# Substitutions in a minibinder against Aliidiomarina TusB

The surface covered by this binder was mostly one helix of the sulfurtransferase complex subunit TusB from Aliidiomarina, where aromatic and small hydrophobic side chains lay beside an aspartate. The binder was a 90-residue helical miniprotein.

Target sequence: MALLHVFSSFESFQRGISVIHSMSDEDSVLLRADALYQLVGDAQFGPRCHALKTDALARGLNPELFASVQWIDYADWVDLVVAHDASIDW

Starting binder: DEEEEFDENEEGPPGRAFRELRAMGVSRRRARKVARNFKLWQRYAPGLFRSIARQFSRAARAGDQERQVALVQIIASARRRFADQIRRDQ

Initially, the binder's first two helices and their connecting loop met target Y74, A75, V78, D79, V82 and A83. Its fourth helix ran past target Y74, W77, V78 and V81, also reaching loop residues R32 and D85. All structures and binding outcomes here were computational estimates, and none was measured. Every substitution was in the binder, and each mutant was built from the running best and compared with it.

## 1. A70→R

A70, on the fourth helix, had no consistent contact with the target. Replacing it with arginine was predicted to boost binding greatly, and this mutant became the running best.

R70 lay against target W77 and formed a salt bridge with D89, while binder V69 gained contact with V78. The long side chain probably paid off by covering the indole and reaching a carboxylate, despite bringing its charge near target R32.

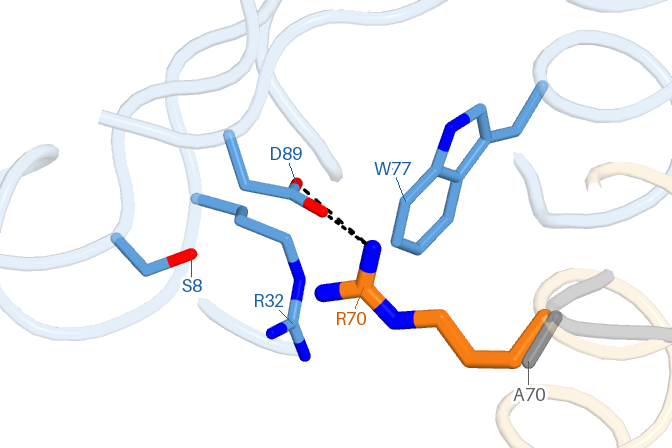
A70→R beside target S8, R32, W77 and D89, with the old side chain in gray, the new one in orange and target residues in blue. Dashes in these pictures mark polar contacts in a single prediction; a bond that most other predictions lack is treated as absent in the text.

## 2. V26→I and R30→L

Loop residue V26 rested on target A75 and V78, and R30, on the second helix, lay across D79, V82 and A83. The mutant was far less likely to bind, by the model, and was dropped.

No reliable pose emerged. Isoleucine may have crowded the loop, or leucine may have been a poor neighbor for D79.

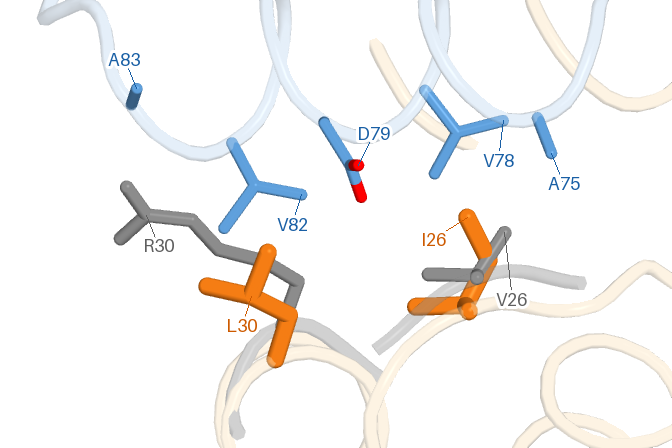
V26→I and R30→L with target A75, V78, D79, V82 and A83.

## 3. M24→Q, E66→L and R70→H

M24, on the first helix, covered target Y74 and A75. On the fourth, E66 touched Y74 and paired with R32, while R70 engaged W77 and D89. Predicted binding was sharply reduced, so the running best stayed.

L66 contacted Y74 and W77, but Q24 only grazed A75 and H70 only grazed W77. Binder L21 and V69 also lost hydrophobic contacts. Losing both salt bridges along with this packing probably hurt, though no single substitution could be blamed.

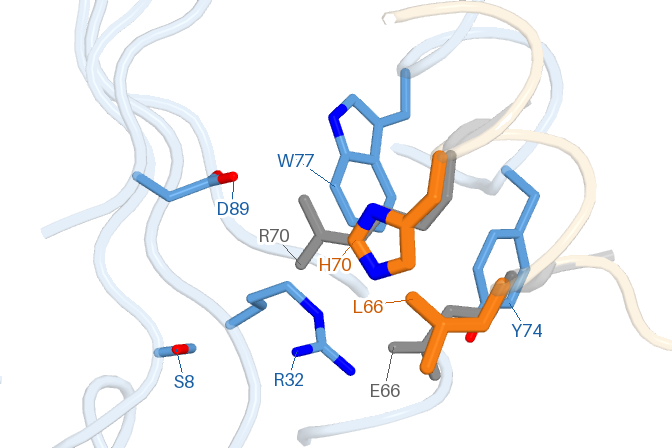
E66→L and R70→H with target S8, R32, Y74, W77 and D89.

## 4. A17→V, R30→K and E66→A

A17, on the first helix, had no lasting target contact. R30 lay over target D79, V82 and A83, and E66 met R32 and Y74. Together the substitutions were computed to be favorable, and all three were carried forward.

K30 formed a salt bridge with D79 and still touched V82, A66 kept only Y74, and V17 remained out of contact. Binder R70 gained a hydrogen bond to target S8, while binder Q73 gained one to W77 and reached S87. These additions may have outweighed the lost R32 pairing, but the credit belonged to the set.

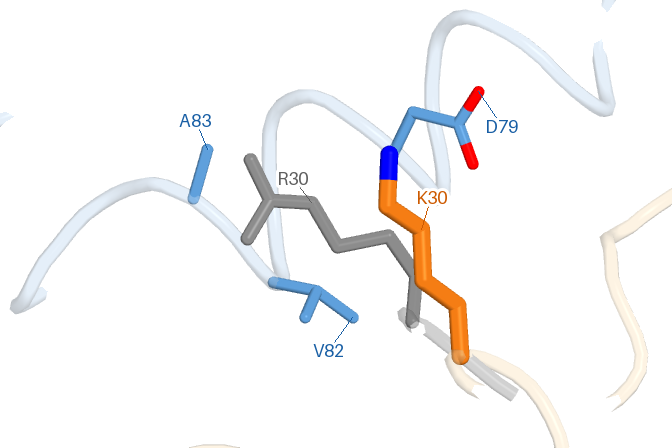
R30→K with target D79, V82 and A83.

## 5. V69→Y, V72→T and A76→L

Along the fourth helix, V69 sat against target Y74, W77 and V78. V72 brushed V78 and V81, and A76 brushed V81. This combination was predicted to diminish binding severely and was set aside.

The mutant could not be placed with confidence. Tyrosine was plausibly too large for the space valine had filled, although the polar threonine or bulkier leucine could have contributed.

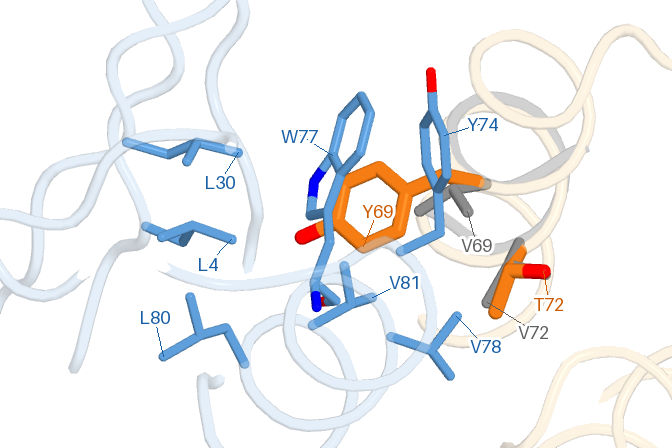
V69→Y and V72→T, overlaid on the earlier design's pose, near target Y74, W77, V78 and V81.

## 6. V26→L and Q73→F

V26 contacted target A75 and V78. Q73, on the fourth helix, hydrogen-bonded to W77 and D89 and leaned on V81 and S87. By the model, the mutant was much less likely to bind, and it was not kept.

Its position on the target was uncertain. Phenylalanine could not have made glutamine's hydrogen bonds, and leucine may have fitted the loop poorly.

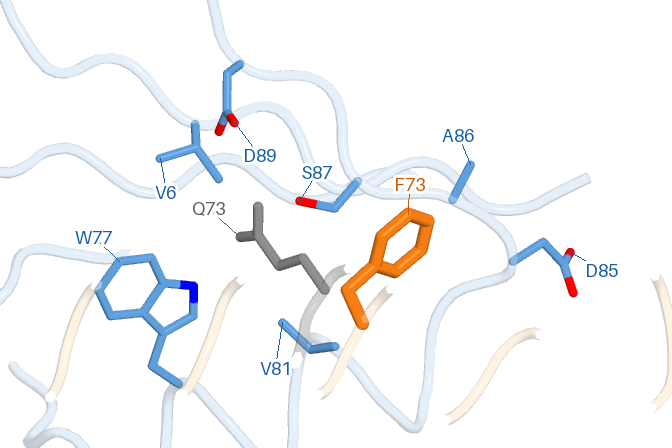
Q73→F with target W77, V81, S87 and D89.

## 7. K30→R and V69→Q

K30 paired with target D79 and touched V82, while V69 nestled among Y74, W77 and V78. The pair was computed to be strongly unfavorable and was discarded.

There was no dependable pose. Since earlier designs had docked with R30, the likelier cause was a polar amide in valine's hydrophobic setting.

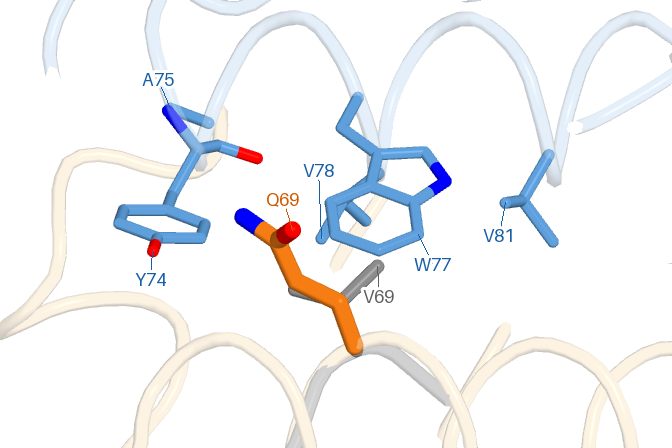
V69→Q, superposed on the earlier design's pose, with target Y74, A75, W77, V78 and V81.

## 8. K30→I and Q73→R

K30 supplied the salt bridge to target D79, and Q73 the hydrogen bonds to W77 and D89. Predicted binding was reduced, leaving the running best in place.

I30 touched only V82. R73 kept V81 and S87 and formed a salt bridge with D89, but the W77 hydrogen bond disappeared, and binder R70 let go of S8 and W77. The new charge pair apparently did not make up for these losses.

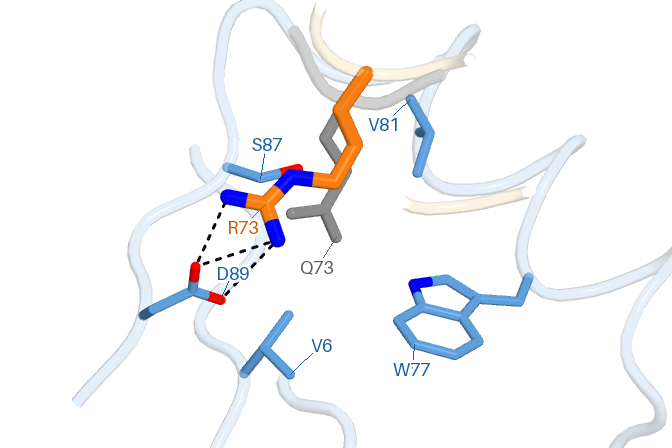
Q73→R with target V6, W77, V81, S87 and D89.

## 9. R70→S

R70 spanned target S8, W77 and D89, close to R32. Serine here was predicted to diminish binding greatly and was not adopted.

S70 made only marginal contact with W77. As with the original alanine, a short side chain evidently could not cover the ring or reach D89, and relieving the like-charge approach to R32 did not compensate.

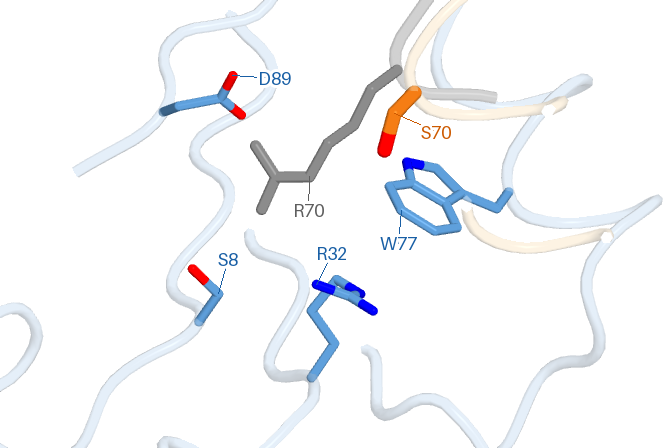
R70→S with target S8, R32, W77 and D89.

## 10. A66→L and V69→I

A66 touched target Y74, and V69 contacted Y74, W77 and V78. Predicted binding fell steeply, and neither substitution was retained.

I69 kept valine's partners, while L66 met R32 and W77 instead of Y74. Binder Q73 lost its hydrogen bonds to W77 and D89, and binder K30 lost its packing against D79. The extra bulk may have shifted the fourth helix enough to spoil the polar contacts.

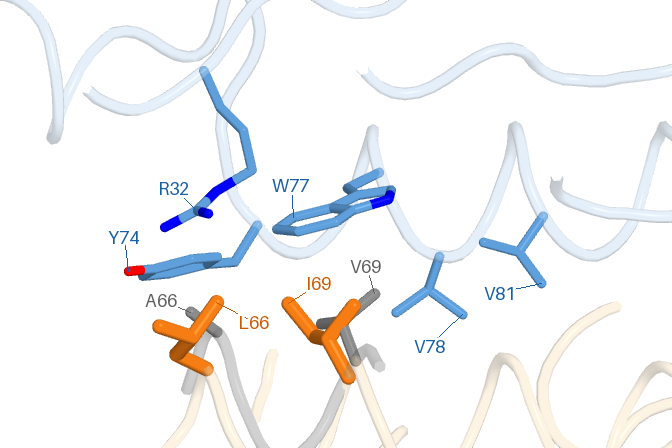
A66→L and V69→I with target R32, Y74, W77, V78 and V81.

## 11. Q73→R

This time Q73, the hydrogen-bond partner of target W77 and D89, was replaced alone. The change was computed to be highly unfavorable, so glutamine stayed.

R73 again paired with D89 and touched V81 and S87, but binder R70 lost S8 and binder K30 lost D79. A second arginine near D89 may have disturbed the first. The contacts did not explain why this fared worse than mutant 8.

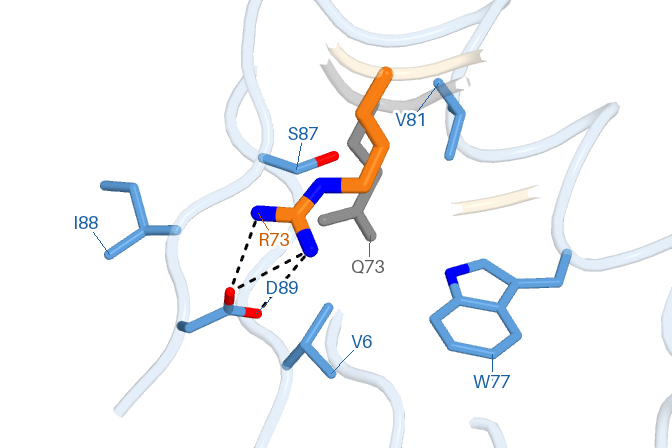
Q73→R with target W77, V81, S87, I88 and D89.

## 12. M24→V and Q65→Y

M24 lay on target Y74 and A75, and Q65, on the fourth helix, also touched Y74. The model made this mutant far less likely to bind, and it went no further.

It yielded no trustworthy arrangement on the target. Valine may have lacked methionine's reach, or the added ring may have crowded Y74.

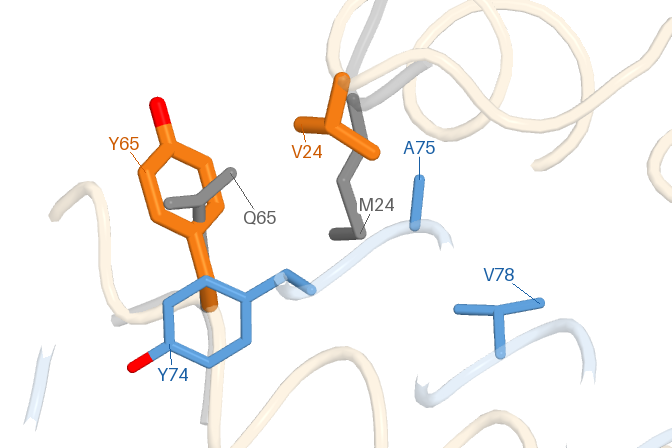
M24→V and Q65→Y with target Y74, A75 and V78.

## 13. R70→L and Q73→H

R70 and Q73 both engaged target W77 and D89, with R70 also bonding to S8. Replacing them was predicted to diminish binding drastically, and the running best was kept.

The docking was too uncertain to interpret. Leucine could offer neither a salt bridge nor a hydrogen bond, and histidine may not have reproduced glutamine's geometry.

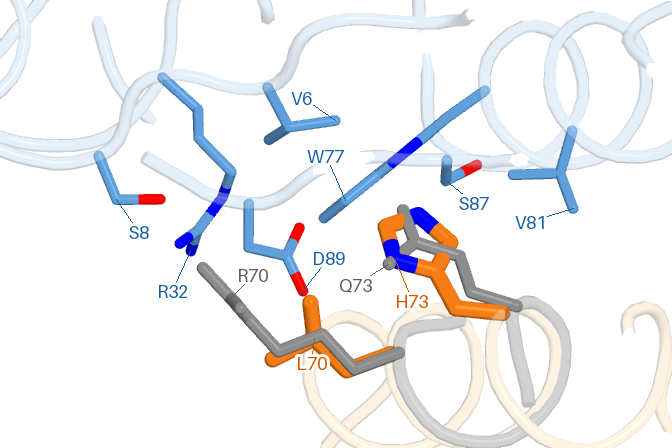
R70→L and Q73→H with target S8, R32, W77, V81, S87 and D89.

## 14. K30→R and A66→W

K30 met target D79 and V82, while A66 touched Y74. Predicted binding was greatly reduced, and the mutant was dropped.

R30 lay over D79, V82 and A83 without the salt bridge, and W66 contacted Y74 and W77. Binder R80 gained target A86, but binder V69 lost V78 and binder R70 lost S8. The large indole may have wedged the fourth helix out of position, though its effect was not isolated.

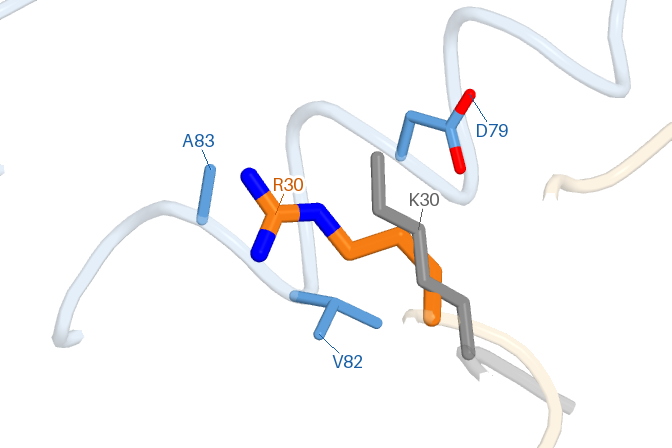
K30→R with target D79, V82 and A83.

## 15. V26→A and A66→V

V26 covered target A75 and V78, and A66 sat against Y74. These substitutions were computed to be very unfavorable and were left behind.

A26 kept only V78, while V66 still touched Y74. Binder L21, S27 and K30 picked up contacts, but the K30 salt bridge to target D79 and the Q73 hydrogen bond to target W77 vanished. A smaller loop residue and a branched one at 66 may have reseated the binder unfavorably.

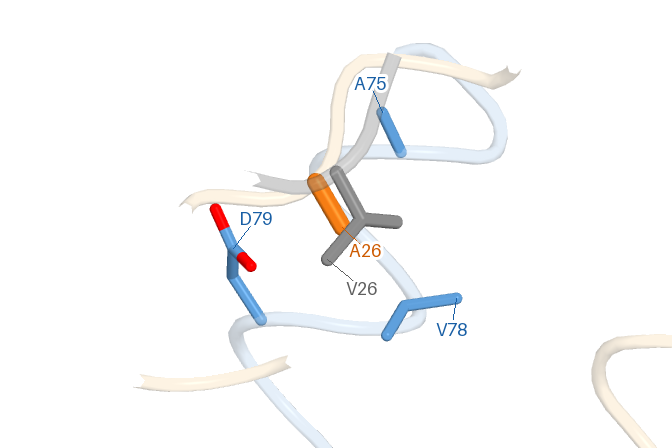
V26→A with target A75, V78 and D79.

## 16. L48→E and I74→R

Neither L48, on the third helix, nor the binder's I74, on the fourth, contacted the target consistently. Predicted binding was improved, and both substitutions were kept.

E48 and R74 made no stable target contacts either, so the interface did not explain the gain. Exchanging hydrophobic side chains for charged ones may have suited the binder's own fold.

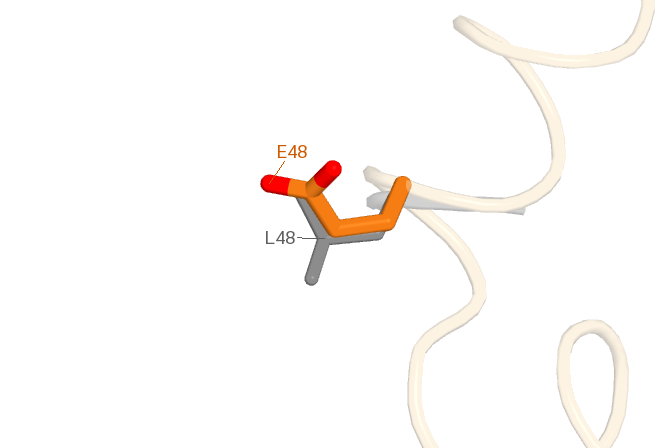
L48→E, with no target residue near enough to be shown.

## What this target wanted from a binder

Mutant 16 was the best overall, carrying A17→V, R30→K, L48→E, E66→A, A70→R and I74→R. It had a confidently modelled interface and was far more likely to bind than the starting design, by the model.

Final binder: DEEEEFDENEEGPPGRVFRELRAMGVSRRKARKVARNFKLWQRYAPGEFRSIARQFSRAARAGDQARQVRLVQRIASARRRFADQIRRDQ

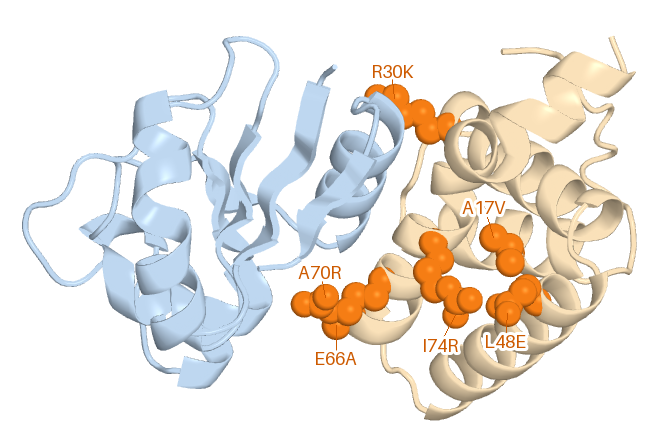
The whole final complex, with the target in pale blue, the binder in pale orange and side chains differing from the start as orange spheres.

The predictions most clearly favored arginine at binder position 70, covering target W77 and reaching D89 and S8, and glutamine at 73, hydrogen-bonding to W77 and D89. Single substitutions supported both choices.

With less certainty, because they were changed only in combinations, the predictions favored compact valines at binder 26 and 69 against target V78 and its neighbors, and methionine at 24 over Y74 and A75. They also leaned toward alanine at 66 beside Y74, and lysine at 30 against D79 and V82, although its salt bridge was not seen in the final model.

The changes to avoid, on these predictions, were a short side chain at binder 70, a second arginine at 73 and, more tentatively, larger hydrophobic groups at 26, 66 or 69. Added bulk repeatedly came with lost polar contacts or an uncertain pose.